Engineer: The target is the bacterial ribonuclease VapC: MAIIADAGGVYGLLNRRDSAHAKLRAAVEQARDRIVIPAPVLGEIDYLLRARIGTQALLRFLSDVQIGAFNVEPLTTNDLERCSALMAKYSNLDLGLNNASVVAIAERLHSRRILTVDERDFRAVVPSSGKPFRLLPADDSPG

The starting nanobody, numbered sequentially along its chain, is: QVQLQESGGGLVQPGGSLRLSCAASGTTVNIYLMGWYRQAPGKERELVASIHSDGSTKYAESVEGRFTISRDNVKNTLYLQMNSLKPEDTAMYYCRDVFLYSWGQGTQVTVSS

This is the structural model for those sequences.
Amino acid sequence: MAIIADAGGVYGLLNRRDSAHAKLRAAVEQARDRIVIPAPVLGEIDYLLRARIGTQALLRFLSDVQIGAFNVEPLTTNDLERCSALMAKYSNLDLGLNNASVVAIAERLHSRRILTVDERDFRAVVPSSGKPFRLLPADDSPG
Amino acid sequence: QVQLQESGGGLVQPGGSLRLSCAASGTTVNIYLMGWYRQAPGKERELVASIHSDGSTKYAESVEGRFTISRDNVKNTLYLQMNSLKPEDTAMYYCRDVFLYSWGQGTQVTVSS
């Protein structure tokens, strides 16, 4: 099944100096599944890479998308309706469109695995399946 | 850390075949995505082929149907089988691991009569 990534997960994968980099990389390599990025998350990835590393990091990321390291998943109108419902239901978390889109895409693609370094929102949200998300790298098994 | 070493290049006539190898040193490593690139004199480096850990592959249009990328996890080795070689395939060939930001030293492929 696919792994749905937020911007922090992607950023940590792409920044070798990030404290979570090694664990993120190991989790992705062990899972052997495709990383899917909801299209709205691209704006945050753009900001993080350019602001914290530089434009060359963004260009490398775009090249990585081209070679198949990441699949960018567009949102449908139905996905946006689901995002709105999630943001309303979880208003106490101040859930934004980026994290709501991660949940919506995970539900549509039947994935329970989220690549993230920010566990709070994804621990709190109960997806439509009723089963909690497995957060990579935090929930990764040894070996 | 993982180190990459290319081999298998050489001089070959048009229509010939070569098999390139990219050995990853160290312990057995689960590799998310690796690829072969090439650079001809005076040209930019270009993707030739990539292989994802889920087994899927991607090829440049100019080599599709002629080249095959594969991986042997037991030997920690990435391969590029190059068939029906043409003079325009002449280049230095490199392997790369997407997350380790590692280039090998390259291996020269020369296709000429």

Analyst: All structures and effects here are predicted by models, with no experimental testing.

Engineer: What happens with N30R in the binder's CDR1, plus V98H and Y101Q in CDR3?

Analyst: Predicted affinity decreases sharply. In the parent, these positions rest against the target's E29, D64 and R60, respectively. The mutant has no reliable pose, so its contacts cannot tell us which replacement matters.

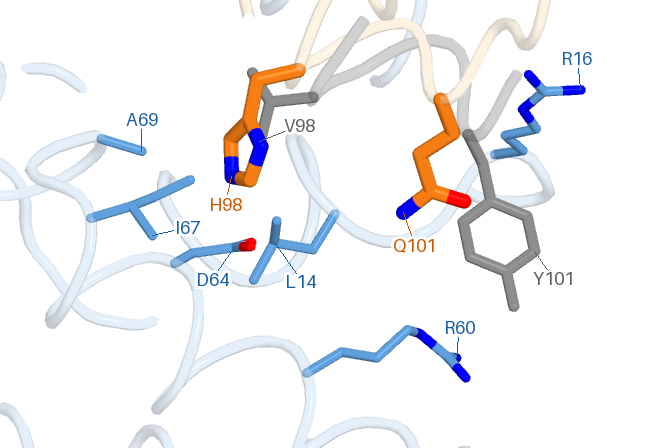
V98H and Y101Q near target R60 and D64, with old side chains in gray, new ones in orange and target residues in blue. These views use one predicted model apiece and draw its polar contacts as dashes; the description keeps to bonds found in a majority of the models.

Engineer: What about V29N in CDR1, S50F in CDR2 and L100I in CDR3?

Analyst: These are predicted to boost binding greatly, making this mutant the parent. N29 hydrogen-bonds to target R25, whereas valine only grazed target E29. F50 trades serine's hydrogen bond to the target's I67 backbone for packing against I67 and A69, a nonpolar patch that plausibly suits a ring. I100 makes no lasting contact. The pose also shifts, so no single replacement can take the credit.

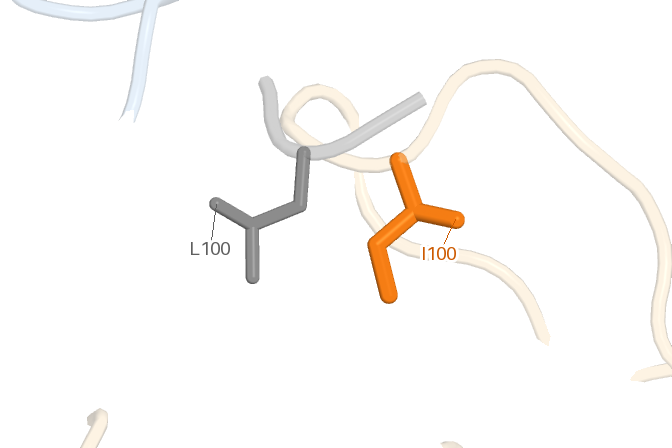
L100I, with the old binder laid onto the new pose and no target residue close enough to draw.

Engineer: How do Y32L and L33S in CDR1 fare with F99L in CDR3?

Analyst: They are predicted to be very harmful. The parent's Y32 contacts target E29 and R32, L33 touches target A69, and F99 lies against target L13, L14, H21 and R25. Losing both aromatic rings may be costly, but the mutant's placement is too uncertain to say.

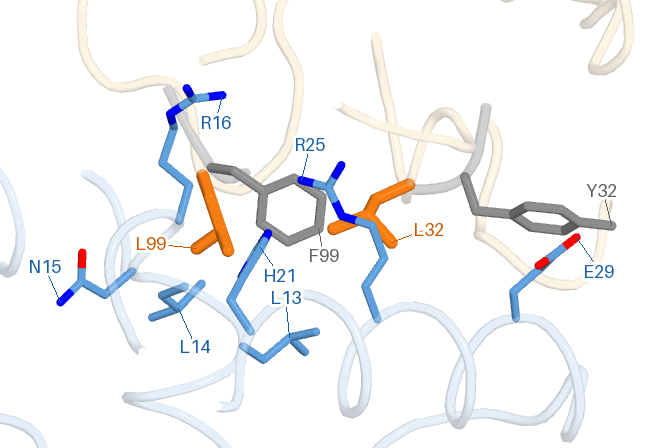
F99L and Y32L laid onto the parent's pose, near target L13, L14, R25 and E29.

Engineer: And L33I with H52F in CDR2 and V98I?

Analyst: That combination is expected to reduce affinity severely. The parent's H52 hydrogen-bonds to the target's G68 backbone, which a phenylalanine side chain cannot do. L33 and V98 pack against target residues including A69 and F70, respectively. With no dependable mutant pose, the cause stays open.

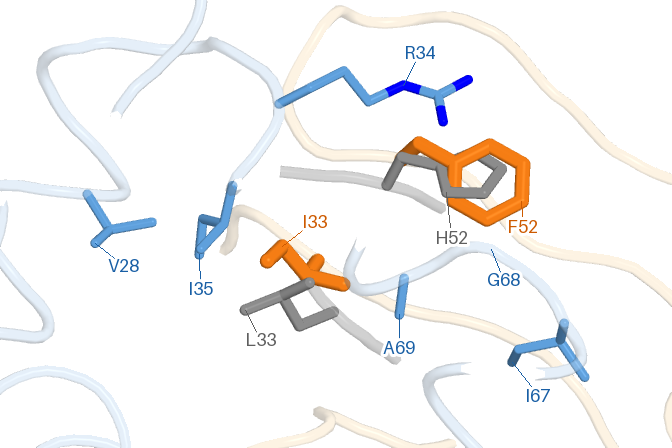
H52F and L33I near target R34, G68 and A69.

Engineer: What does L33A do alone?

Analyst: Predicted affinity increases, and A33 is carried forward. Leucine packed against target A69, which alanine hardly reaches. The pose shifts: binder Y32 gains a hydrogen bond to the target's I35 backbone, N30 bonds to target R32, and framework V2 meets target R25, although H52 lets go of target G68. Removing bulk may let neighboring residues settle more favorably.

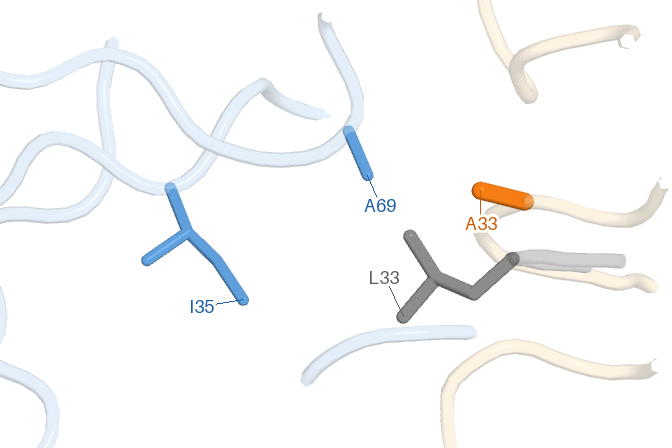
L33A beside target I35 and A69.

Engineer: How about D54Q in CDR2 with I100V and Y101W?

Analyst: This mutant is predicted to diminish binding. Neutral Q54 hydrogen-bonds to target D33 but gives up aspartate's salt bridge with target R34. V100 gains a backbone bond to target R60, and W101 keeps much of tyrosine's packing. The lost charge pair is one possible cause, though binder Y32 also loses packing on target A69 and F70.

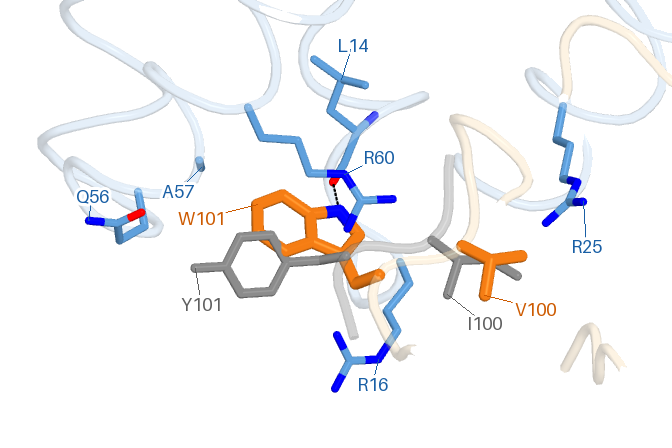
Y101W and I100V near target L14, A57 and R60.

Engineer: What if Y32L is paired with K58I in CDR2?

Analyst: A large decrease in affinity is predicted, and no credible pose emerges. The parent's K58 rests on target I67. Its Y32 packs among target V28, I35, A69 and F70 and hydrogen-bonds to the backbone of I35 and A69. Leucine's side chain cannot make such bonds, which may contribute.

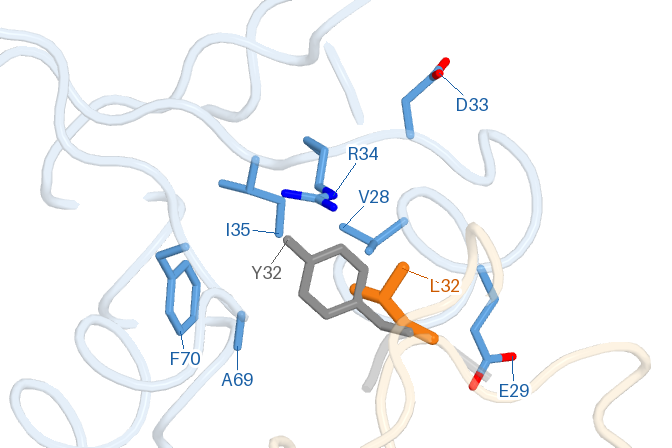
Y32L near target V28, I35, A69 and F70.

Engineer: Suppose N30D comes with the reversions A33L and F50S?

Analyst: Together they are predicted to be strongly harmful. D30 turns a hydrogen bond with target R32 into a salt bridge, L33 spreads over target I67, G68 and A69, and S50 exchanges the ring's packing there for a bond to the I67 backbone. Binder H52 loses its bond to target A69. The new charge pair apparently cannot offset the other changes.

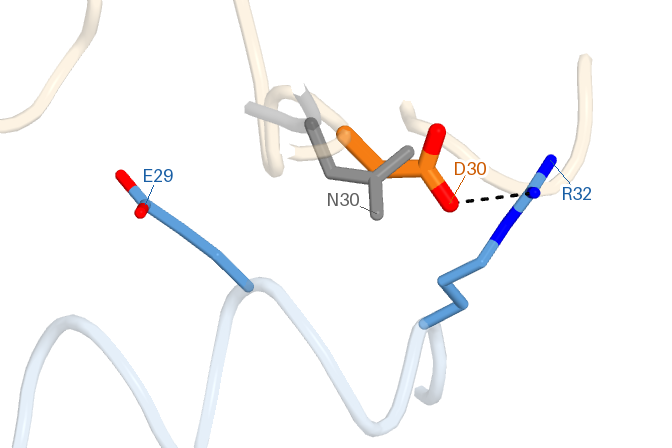
N30D beside target E29 and R32.

Engineer: What about S53N in CDR2 and D97Y in CDR3?

Analyst: The pair is expected to enhance affinity, and both replacements enter the parent. N53 hydrogen-bonds to the target's D33 backbone, where serine only brushed target R32. D97 had a salt bridge with target R25 but sat near the like-charged E29. Y97 packs against R25 and hydrogen-bonds to E29, probably relieving that repulsion. Binder G26 and T28 also gain backbone bonds to R25 and E29, respectively.

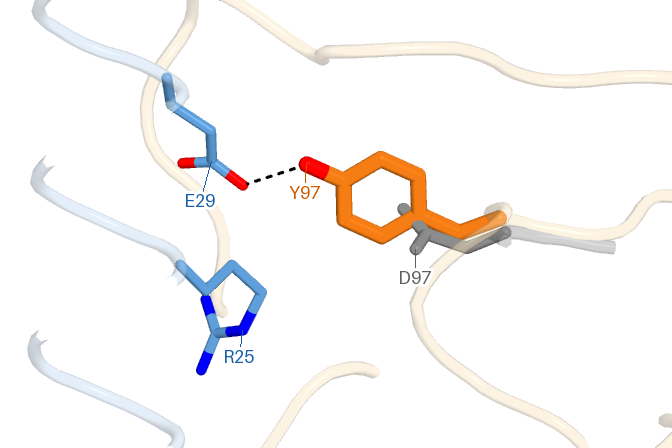
D97Y beside target R25 and E29.

Engineer: How does the binder respond to D54E and Y97P?

Analyst: Its predicted affinity decreases steeply. E54 keeps the negative charge but touches target D33 instead of pairing with R34, so side-chain length may matter. P97 holds no steady contact, abandoning target R25 and E29, and the backbone bonds from binder G26 and T28 disappear too.

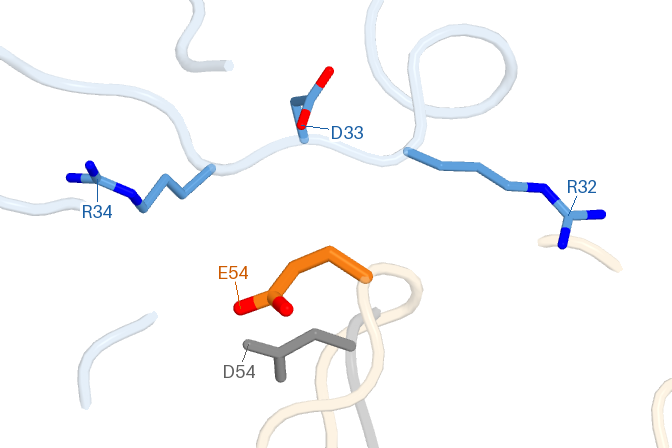
D54E near target R32, D33 and R34.

Engineer: And Y97F together with F99L?

Analyst: They are predicted to diminish binding greatly. F97 leaves target R25 and E29 and only skims R60. L99 still touches target L13 and R25 but no longer reaches V28, I35 or F70, suggesting that leucine fills this largely hydrophobic site less well. Either replacement could be responsible.

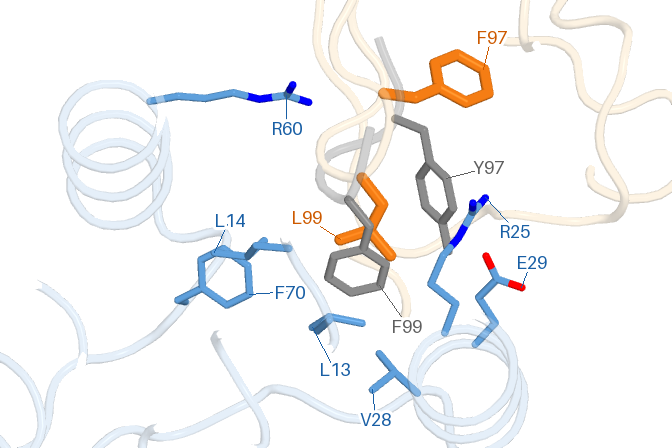
F99L and Y97F near target L13, R25, V28, E29 and F70.

Engineer: What does Y97F do by itself?

Analyst: It is expected to reduce affinity drastically even alone. Without the hydroxyl, the bond to target E29 is gone and the ring no longer stays on R25. Binder V2, G26 and T28 lose contacts with those residues as well. I infer that the hydroxyl secures the ring and helps hold the neighboring CDR1 in place.

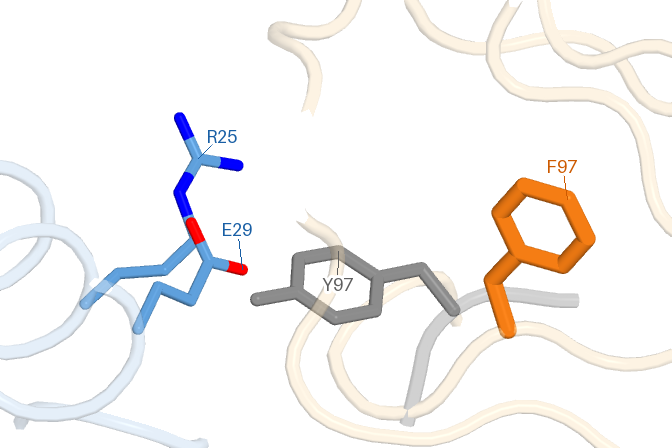
Y97F beside target R25 and E29.

Engineer: Does Y101I change anything?

Analyst: It is predicted to be harmless, with no clear gain, so the parent keeps tyrosine. Isoleucine preserves the packing on target L14, A57 and R60, along with the backbone hydrogen bond to R60. This site seems to need nonpolar bulk more than a ring or hydroxyl.

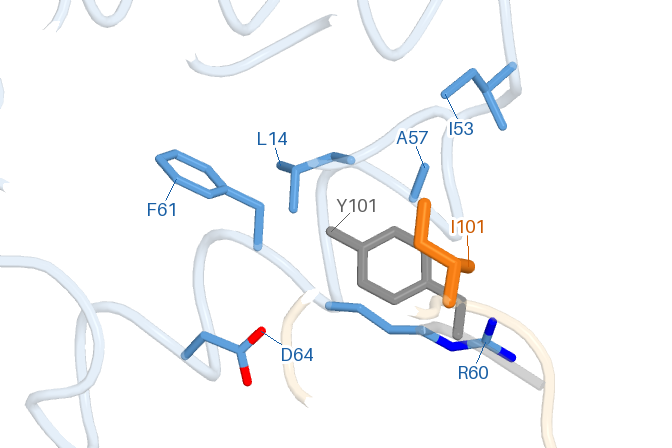
Y101I near target L14, A57 and R60.

Engineer: What is the effect of N30G?

Analyst: Predicted affinity decreases. Asparagine lies against target E29 and R32 and hydrogen-bonds to R32, while glycine has only a faint contact with E29. The missing side chain probably accounts for the decline, and added loop flexibility could contribute.

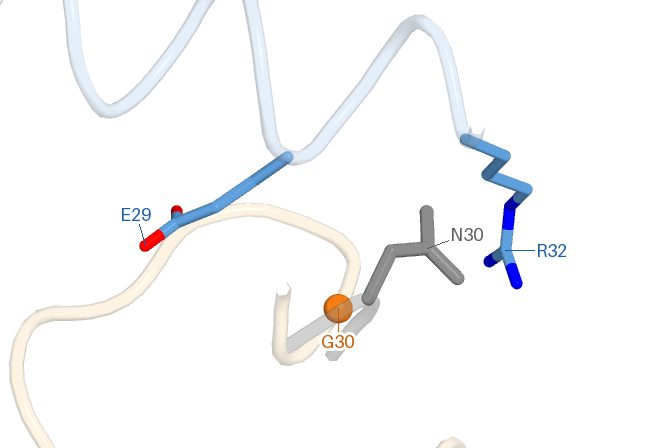
N30G beside target E29 and R32.

Engineer: How do F50L and D54Y fare?

Analyst: They are predicted to be highly harmful. L50 keeps contact with target I67 but loses A69. Y54 lies along target R32, D33 and R34, yet cannot form aspartate's salt bridge. Every mutant that changes D54 loses this bridge and fares worse, though each carries other replacements.

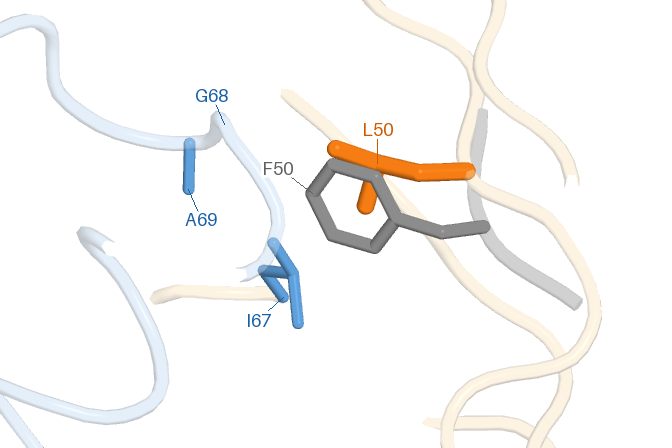
F50L near target I67, G68 and A69.

Engineer: What happens with Y32Q?

Analyst: Affinity is expected to fall substantially. Tyrosine packs against target V28, R34 and I35 and bonds to the backbone of I35 and A69, whereas glutamine merely rests on target R32. Polarity alone appears insufficient: the site probably needs a ring that fills the space while positioning a hydroxyl.

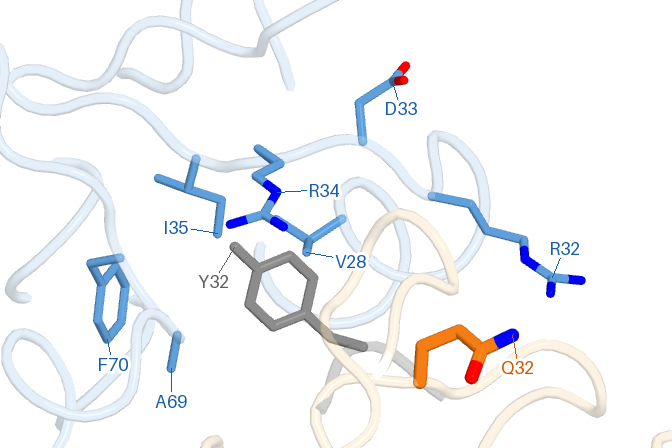
Y32Q near target V28, R32, I35 and A69.

Engineer: And Y101R?

Analyst: This replacement is predicted to diminish binding. Arginine only grazes target L14, I53, A57 and R60, losing tyrosine's packing and the backbone bond to R60. A positive charge likely suits neither the nonpolar surface nor the nearby target arginine, which fits isoleucine being tolerated.

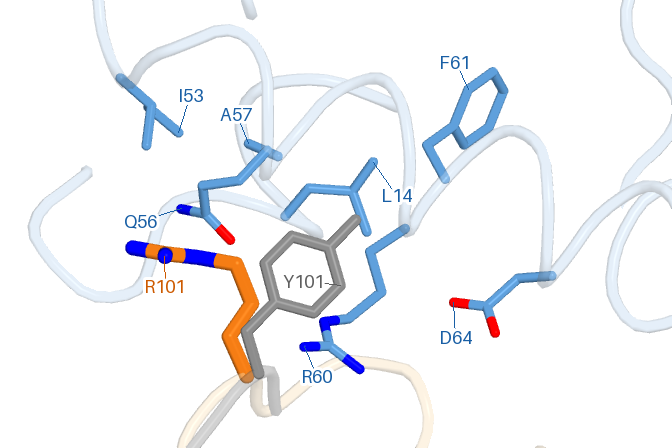
Y101R near target L14, I53, A57 and R60.

Engineer: What about H52G?

Analyst: It is expected to reduce affinity. Histidine packs against target R34 and A69 and hydrogen-bonds to the A69 backbone, and glycine retains none of this. Binder V2 and G26 also lose target R25, suggesting that the effect spreads beyond CDR2.

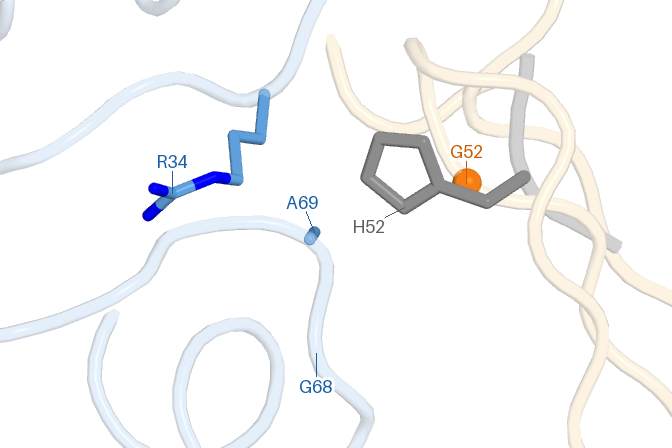
H52G near target R34, G68 and A69.

Engineer: Which design comes out best overall?

Analyst: The one carrying V29N, L33A, S50F, S53N, D97Y and L100I, with a confidently modelled interface and much higher predicted affinity than the start: QVQLQESGGGLVQPGGSLRLSCAASGTTNNIYAMGWYRQAPGKERELVAFIHNDGSTKYAESVEGRFTISRDNVKNTLYLQMNSLKPEDTAMYYCRYVFIYSWGQGTQVTVSS

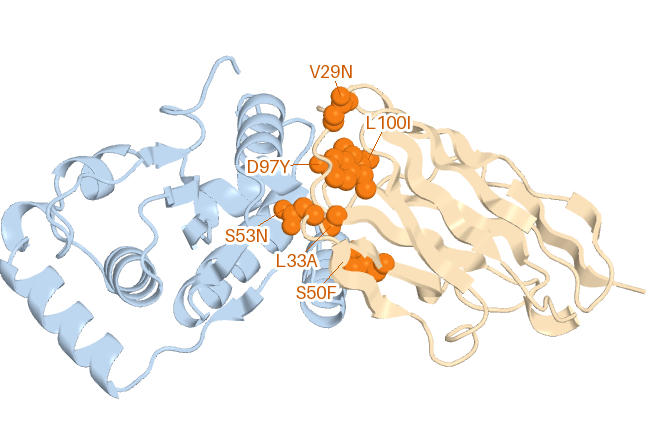
The final complex, with the target in pale blue, the binder in pale orange and side chains that differ from the start as orange spheres.

Engineer: What does this target want from a binder?

Analyst: The predictions most clearly favor tyrosines at binder positions 32 and 97, each combining packing with hydrogen bonding. Y32 engages target V28, I35 and the A69 backbone, while Y97 spans the target's helical R25 and E29. They also favor a small alanine at 33, asparagine at 30 facing target R32, histidine at 52 against target A69, and nonpolar bulk at 101, either tyrosine or isoleucine.

Support is less direct for binder F50 on target I67 and A69, F99 among target L13, V28, I35 and F70, N53 at the target's D33 backbone, and D54 paired with target R34, because these change only in combinations. Binder R96 pairs with target D64 but is never varied.

The predictions argue against removing Y97's hydroxyl, putting glutamine in place of Y32, trimming 30 or 52 to glycine, and placing a positive charge at 101 beside target R60.